Substitutions in an antibody Fv against DNA phosphorothioation-associated protein 4

The target was DNA phosphorothioation-associated protein 4 from Gammaproteobacteria, whose residues carry no prefix here: MIDRVRKPEKFEGLLKQLKEEEKIFSSYKDILIFAACLAKSRQVREPFLKSSEPIPLHIFSGEFDMAVINAIAITEQNDYEIQFLSEENQERKIMIFEEYAAAGLQIIEDEVLSRGKSVLESFIELLADEEADKNLLGDISSLAY

The starting Fv had heavy (H:) and light (L:) chains, each numbered sequentially: VH: EVQLVESGGGLVQPGGSLRLSCAASEFTFRIYNMSWVRQAPGKGLEWVSVILANGNIYYADSVKGRFTISRDSSKNTLYLQMNSLRAEDTAVYYCARGRHGRPFDYWGQGTLVTVSS VL: DIQMTQPPSPLFASVGDRVTITCRASQSISDSLAWYQQKPGKAPKLLIYKASNLHSGVPSRFSGSGSETEFTLTISSLQPDDFATYYCQQYKSYPLTFGQGTKVEIK

In silico complex, binder last:
């Protein structure tokens, strides 16, 4: 039960397009990691009910993958509570990641697929745009908007 | 291309009510911050209200208690219910999209509200 | 509330001029400052966000600088399309507030 990461059924086509057709990502796991980071930077999160084929959790085995999942979980619940990362809270931690990833997939669909350009060109523009935001991140915790 | 289209403006007497709508297309409304910004004829821009993607709502002091922002995500539509209208509410009302850290990256064409006897 | 102050309008300039528009905040807003361009009868367009980030599709002759309370918008070589009114806007705290605008007119 806590050995899988769900992905929204709604975005099965987008995931396939980014991985299989455009080959922008080499794995669905990498798409979800990217999408979750994007949505976290935008402070948006989306629950979903229907899942396509889930990804085994052990696929998220790298230090970076787990660091992203854990960082999102801590900042969402309590920025100061490291015990939230315990095994007891793993199901909630994974659900938080899934919901950020779902919101990120919606951002990608809106900003990459709807641009009237090639998917690759639109994705490069999204990356450049997010890189600019990241490079100028200062006191984000006190930003009202 | 992202489009925002305001409607519902018109002439109304002081003390009256009016409801503005903003229809959004080519993006998923709920994951962005949506604002109303107004501009009185010949004057500058004034922020009116925002509904954030997370649902939090804020108002300018000049409209608190009289205006209500809302959204219908199933219709991709933003609303502004304006009650107890005053002459100083006369303005072009724009809806504007934003995201955390970047306000008002897309604007509609505006709808004129005139409050006059 | 945070008041945003821009210099009096109009600002007269010629094509090819370097144009600098200032904006002052009544208290520190860090870098949470946006610039907008508005032409008569049209909606504003975002030029700069986070004091110095150029919004997508905005010509590179536009640049922004400053932090805390003092900000500038610079047009390195004014073009005919750049005659417009320019607004700064803070988004550090609510209420969100705009400067009164600076109109750039042909000399």
């Amino acid at each position: 039960m806590i050995d899988r990461v769900r992905k929204p059924e709604k975005f099965e086509g987008l995931l396939k397009q980014l991985k299989e057709e455009e080959k922008i990502f080499s794995s669905y796991k990498d798409i979800l990691i990217f999408a979750a980071c994007l949505a976290k930077s935008r402070q948006v999160r989306e629950p979903f009910l229907k899942s396509s084929e889930p990804i085994p959790l052990h696929i998220f085995s790298g230090e970076f993958d787990m660091a992203v999942i854990n960082a999102i979980a801590i900042t969402e619940q309590n920025d100061y509570e490291i015990q939230f990362l315990s095994e007891e809270n793993q199901e909630r931690k994974i659900m938080i990641f899934e919901e950020y990833a779902a919101a990120g997939l919606q951002i990608i669909e809106d900003e990459v697929l709807s641009r009237g350009k090639s998917v690759l060109e639109s994705f490069i523009e999204l990356l450049a745009d997010e890189e600019a935001d990241k490079n100028l991140l200062g006191d984000i915790s006190s930003l009202a908007y | 291309e992202v489009q925002l289209v305001e409607s519902g403006g018109g002439l109304v007497q002081p003390g009256g009510s009016l409801r503005l709508s903003c229809a959004a297309s080519e993006f998923t409304f709920r994951i962005y911050n949506m604002s109303w910004v107004r501009q009185a004829p010949g004057k500058g821009l004034e922020w009116v209200s925002v509904i954030l993607a997370n649902g939090n709502i804020y108002y300018a002091d000049s409209v608190k208690g009289r205006f209500t922002i809302s959204r219908d995500s199933s219709k991709n539509t933003l609303y502004l219910q304006m009650n107890s209208l005053r002459a100083e509410d006369t303005a072009v009302y724009y809806c504007a999209r934003g995201r955390h850290g970047r306000p008002f990256d897309y604007w509609g064409q505006g709808t004129l509200v005139t409050v006059s006897s | 509330d945070i008041q945003m102050t821009q210099p009096p309008s109009p600002l007269f300039a010629s094509v090819g001029d370097r144009v600098t528009i200032t904006c002052r905040a009544s208290q520190s807003i860090s870098d949470s400052l946006a610039w907008y361009q508005q032409k008569p009868g049209k909606a504003p367009k975002l030029l700069i966000y986070k004091a110095s980030n150029l919004h997508s599709g905005v010509p590179s002759r536009f640049s922004g600088s400053g932090s805390e309370t003092e900000f500038t918008l610079t047009i390195s070589s004014l073009q005919p399309d750049d005659f417009a009114t320019y607004y700064c806007q803070q988004y550090k705290s609510y209420p969100l507030t705009f400067g009164q605008g600076t109109k750039v007119e042909i000399k």

All structures and effects on binding were inferred from computed models of the complex, and none was measured.

The first trial changed H:glycine 101 to threonine and came out far behind the starting design in the prediction. In CDR-H3, H:Gly101 had formed a backbone hydrogen bond with the main chain of target Tyr145. The variant could not be placed reliably on the target, perhaps because threonine branches close to the backbone and restricted the loop's shape.

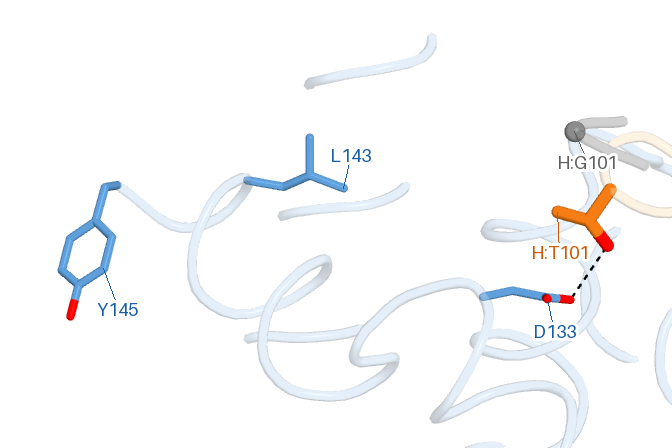
H:glycine 101 to threonine, with the old residue in gray, the new in orange, and target Asp133, Leu143 and Tyr145 in blue. Throughout, dashed lines are the polar contacts of just the one model drawn; the description keeps to bonds found in a majority of the models.

Changing H:arginine 99 to histidine left the prediction about level with the running best, still the starting design. This CDR-H3 arginine had formed salt bridges with Glu111, Asp129, Glu130 and Asp133 while lying against the like-charged Arg42. In a shifted pose, histidine gave up the bridges but hydrogen-bonded to Arg42, so relief of repulsion may have offset the loss.

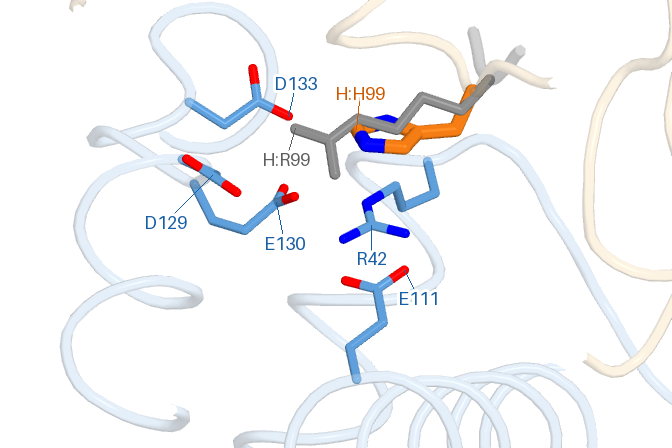
H:arginine 99 to histidine, with target Arg42, Glu111, Asp129, Glu130 and Asp133.

The substitution of H:histidine 100 to glutamine came out behind. Glutamine still lay against Arg42 and Gln43 and bonded to the Tyr145 backbone, but lost histidine's hydrogen bond to Gln43 and its packing against Leu143 and Tyr145. The flat ring probably filled this space better than a flexible amide.

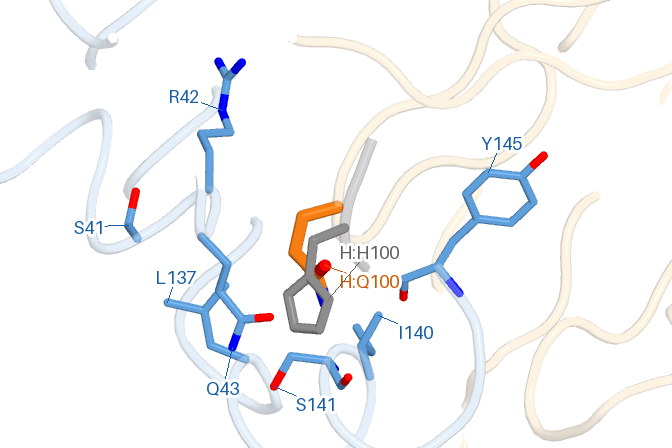
H:histidine 100 to glutamine, with target residues including Arg42, Gln43 and Tyr145.

In CDR-L1, L:aspartate 31 to serine made no appreciable difference. Aspartate had only grazed Leu136 and serine found no lasting partner, suggesting that little depended on this side chain.

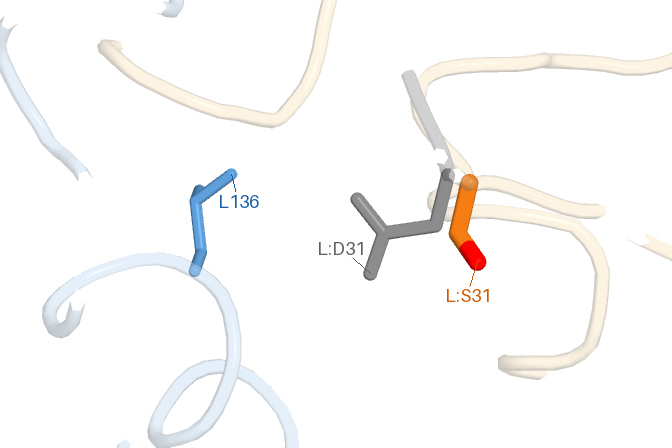
L:aspartate 31 to serine, with target Leu136.

The design fell behind with L:asparagine 53 to aspartate in CDR-L2. Asparagine had brushed Ala132 and Asp133, whereas aspartate brushed only Ala132. The pose moved, and the heavy chain lost contacts with Leu143 and Tyr145. Repulsion between the new carboxylate and Asp133 was a plausible cause.

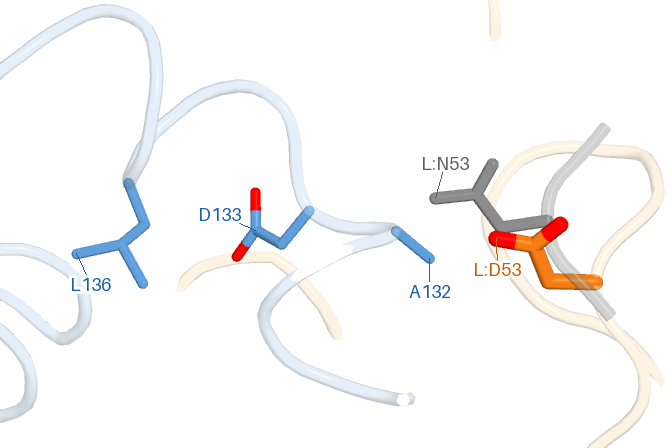
L:asparagine 53 to aspartate, with target Ala132, Asp133 and Leu136.

H:asparagine 33 to tyrosine, in CDR-H1, also came out behind in the prediction. Asparagine had rested against Tyr145, but tyrosine merely skimmed Arg42 and Gln43 in an altered pose, and H:His100 lost its hold on Leu143 and Tyr145. The added ring may have been too large for this site.

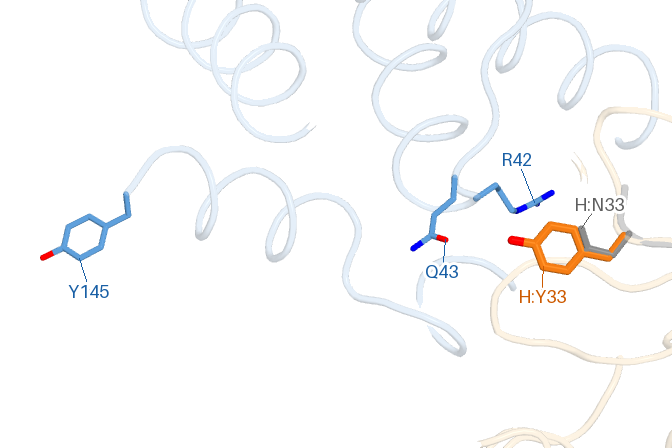
H:asparagine 33 to tyrosine, with target Arg42, Gln43 and Tyr145.

Shortening H:isoleucine 31 to valine gave an essentially even result. This CDR-H1 position lost contact with Glu46 but stayed against Gln106 and Ile107, for which a smaller hydrophobic side chain apparently sufficed.

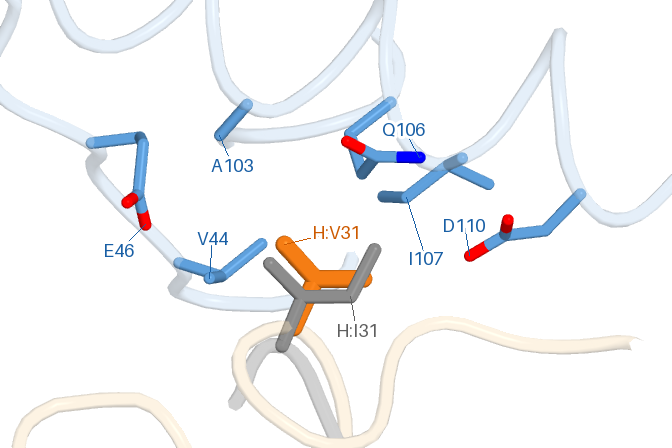
H:isoleucine 31 to valine, with target residues including Glu46, Gln106 and Ile107.

The next trial, H:glycine 101 to arginine, finished level with the running best. Packing against Asp133 replaced glycine's backbone bond to Tyr145, while the light chain lost contacts with Asp133, Leu136 and Leu143. Bulk alone therefore seemed unlikely to explain the threonine result.

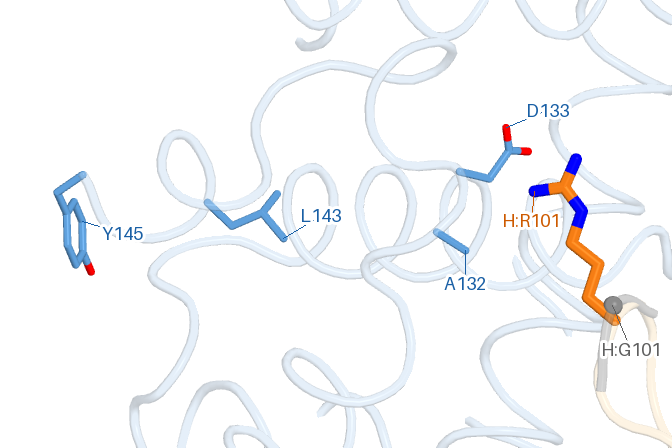
H:glycine 101 to arginine, with target Ala132, Asp133, Leu143 and Tyr145.

With H:glycine 101 to leucine, the prediction again hardly moved. Leucine exchanged the Tyr145 bond for packing against Asp133 and Asn135, and L:Tyr91 gained a backbone bond to Ala144. Neither leucine nor arginine branches at the beta carbon, which supported the inference that such branching had hindered threonine.

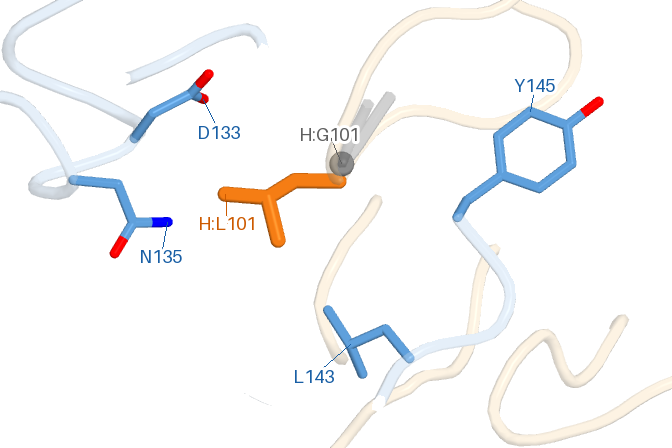
H:glycine 101 to leucine, with target Asp133, Asn135, Leu143 and Tyr145.

H:arginine 102 to lysine, in CDR-H3, came out ahead in the prediction, and this variant replaced the starting design as the running best. Arginine had formed salt bridges with Asp129 and Asp133, and lysine kept only the former. Elsewhere, H:Ser35 gained a hydrogen bond to Tyr145, H:Val50 met the same residue, and L:Asn53 settled against Ala132, although light-chain contacts with Asp133 and Leu136 were lost. The smaller cationic group may have let neighbouring residues fit better while still complementing the acidic surface.

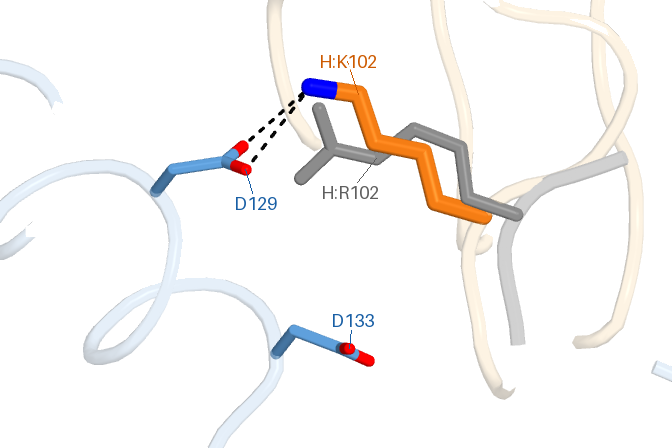
H:arginine 102 to lysine, with target Asp129 and Asp133.

On that background, L:tyrosine 91 to isoleucine came out neither ahead nor behind and was not kept. Like tyrosine, isoleucine at this CDR-L3 position lay against Leu143 and Tyr145 and made a backbone bond to Tyr145, though the bond to Ala144 disappeared. Hydrophobic bulk seemed to matter more than aromaticity.

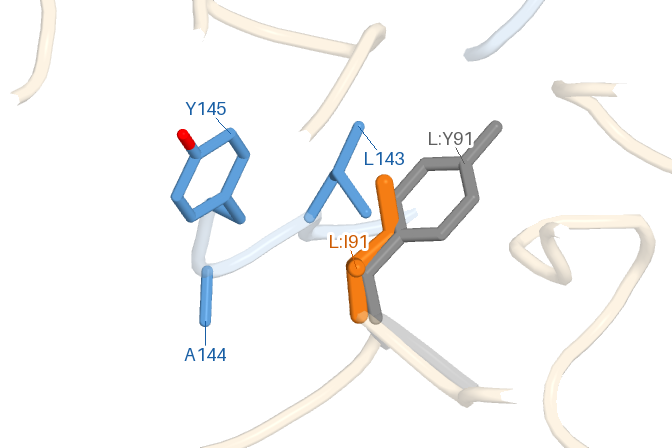
L:tyrosine 91 to isoleucine, with target Leu143, Ala144 and Tyr145.

Changing H:phenylalanine 29 to valine put the design ahead, and the substitution joined H:Lys102 in the running best. Neither residue at this CDR-H1 position made persistent contact with the target. Nearby H:Ile31 gained packing against Val44, while H:Ser35 and H:Val50 lost their recent interactions with Tyr145. An indirect adjustment of the loop was possible, but the contacts did not clearly explain the gain.

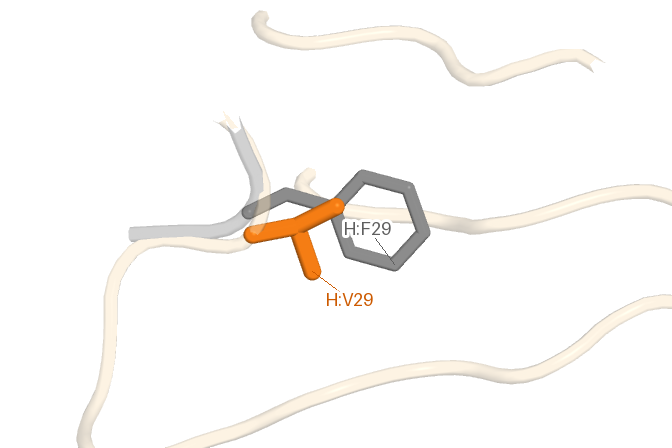
H:phenylalanine 29 to valine, with no target residue near enough to be drawn.

H:proline 103 to arginine came out far behind the running best. Proline had rested against Tyr145, whereas arginine formed a salt bridge with Asp133 in a shifted pose. Despite some new contacts, H:Arg99 lost its own bridge to Asp133 and H:His100 its bond to Gln43. Proline probably both shaped CDR-H3 and helped enclose Tyr145, roles that an added charge could not fill.

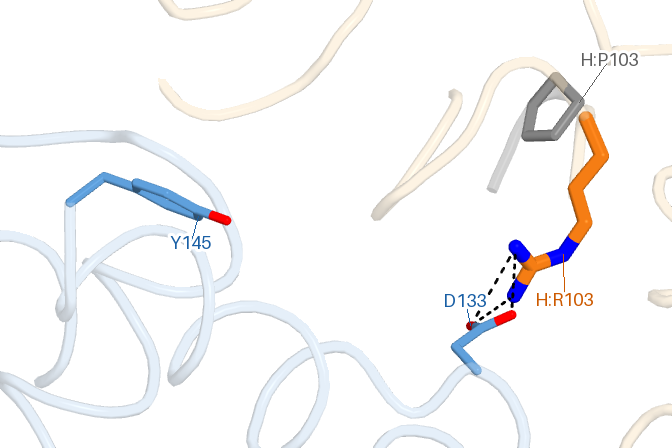
H:proline 103 to arginine, with target Asp133 and Tyr145.

The prediction was little changed by H:serine 35 to aspartate, which was not retained. Serine, in CDR-H1, had scarcely reached Tyr145, while aspartate packed against it and formed a hydrogen bond. Losses elsewhere, at Leu143 and Ala144, may have cancelled that gain.

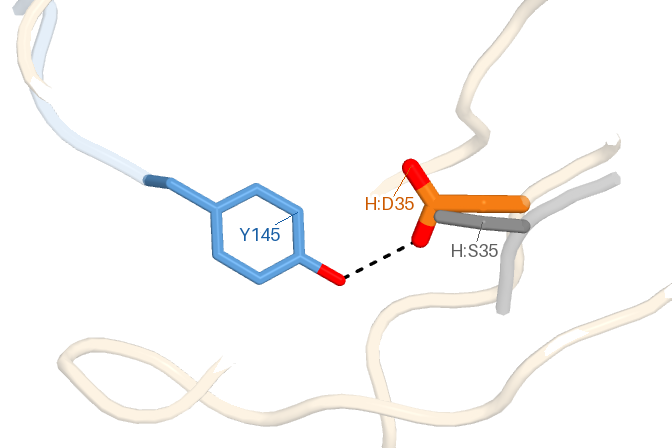
H:serine 35 to aspartate, with target Tyr145.

In CDR-L3, L:serine 93 to isoleucine ended roughly level, leaving the running best in place. Both residues made only glancing contact with Ala144, so the added hydrophobic surface apparently found little to cover. Some packing against Leu143 and the bond from L:Tyr94 to Ala144 were lost without evident cost.

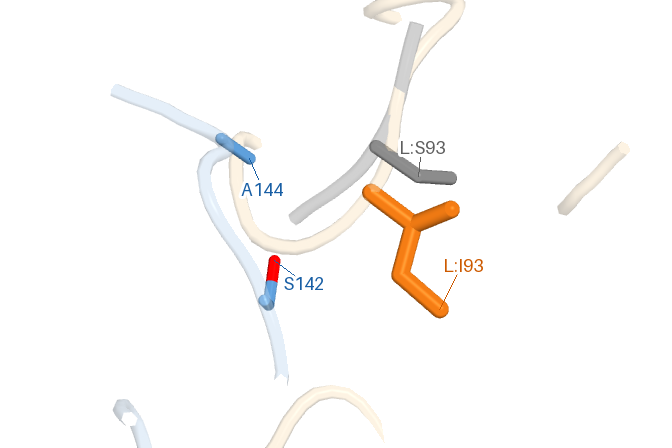
L:serine 93 to isoleucine, with target Ser142 and Ala144.

The substitution of H:tyrosine 32 to lysine left the design far behind in the prediction. This CDR-H1 tyrosine had hydrogen-bonded to Glu111. Although lysine could in principle pair with glutamate, the variant yielded no dependable model of the complex. The rigid ring may have been needed to position the hydrogen bond or support the loop.

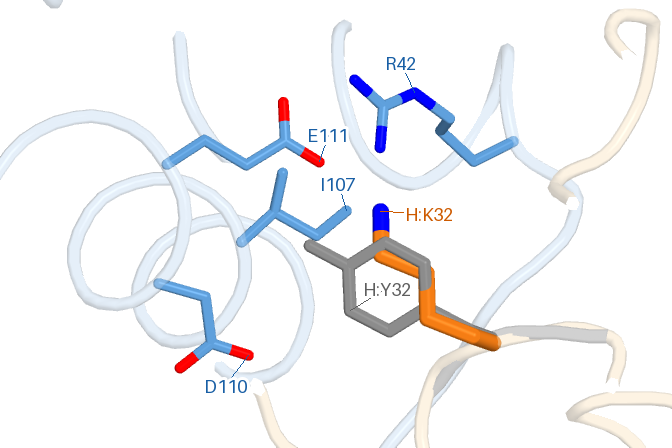
H:tyrosine 32 to lysine, laid onto the earlier design's pose, with target Arg42, Ile107, Asp110 and Glu111.

H:glycine 98 to proline, in CDR-H3, likewise came out far behind. Glycine's faint contact with Tyr145 vanished, as did the packing of H:Asn33 against Tyr145 and of H:Arg99 against Arg42, and the bond from H:His100 to Gln43. These scattered losses suggested that proline's constrained backbone had distorted the loop.

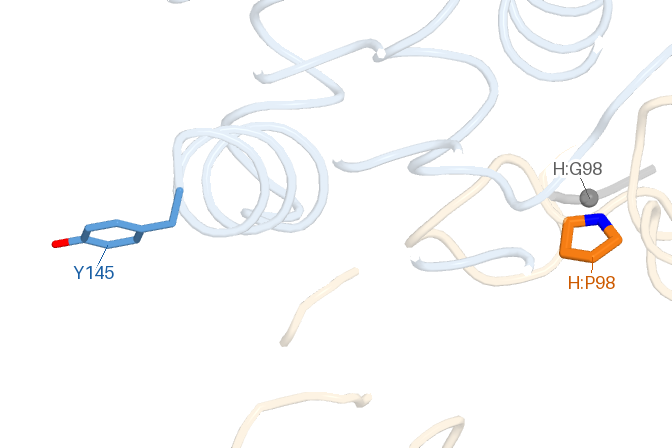
H:glycine 98 to proline, with target Tyr145.

The best design overall combined H:arginine 102 to lysine with H:phenylalanine 29 to valine: VH: EVQLVESGGGLVQPGGSLRLSCAASEFTVRIYNMSWVRQAPGKGLEWVSVILANGNIYYADSVKGRFTISRDSSKNTLYLQMNSLRAEDTAVYYCARGRHGKPFDYWGQGTLVTVSS VL: DIQMTQPPSPLFASVGDRVTITCRASQSISDSLAWYQQKPGKAPKLLIYKASNLHSGVPSRFSGSGSETEFTLTISSLQPDDFATYYCQQYKSYPLTFGQGTKVEIK

It came out far ahead of the starting design in the prediction, and its interface was modelled with moderate confidence.

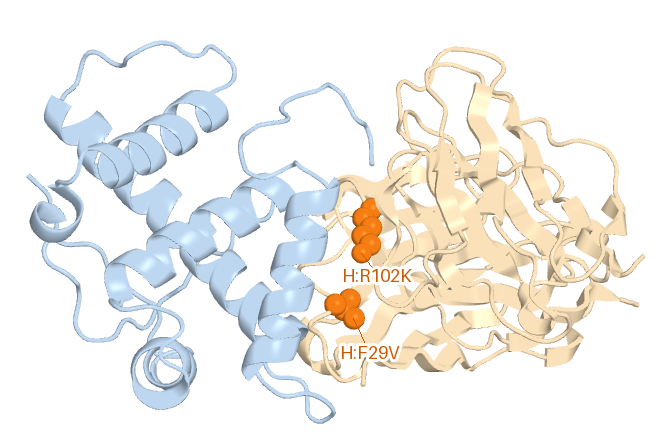
The final complex, with the target in pale blue, the binder in pale orange, and the substituted H:Val29 and H:Lys102 side chains as orange spheres.

Taken together, the predictions favored a binder that enclosed target Leu143 to Tyr145, using histidine at H:100, a compact residue at H:33, proline at H:103 and a bulky hydrophobic side chain at L:91. H:Phe104, L:Tyr94 and L:Leu96 also lined this site but were not varied. Along the helix bearing Gln106 to Glu111, the predictions favored tyrosine at H:32 and accepted isoleucine or valine at H:31, with valine preferred to phenylalanine at nearby H:29. The untested H:Thr28 and H:Arg30 supplied hydrogen bonds to that helix and a salt bridge to Glu46, respectively.

At the acidic patch around Asp129, lysine was favored over arginine at H:102, while H:99 accepted arginine or histidine. The substitutions to avoid, according to the predictions, were aspartate at L:53, tyrosine at H:33, lysine at H:32, glutamine at H:100, and those likely to reshape CDR-H3: proline at H:98, threonine at H:101 and arginine at H:103.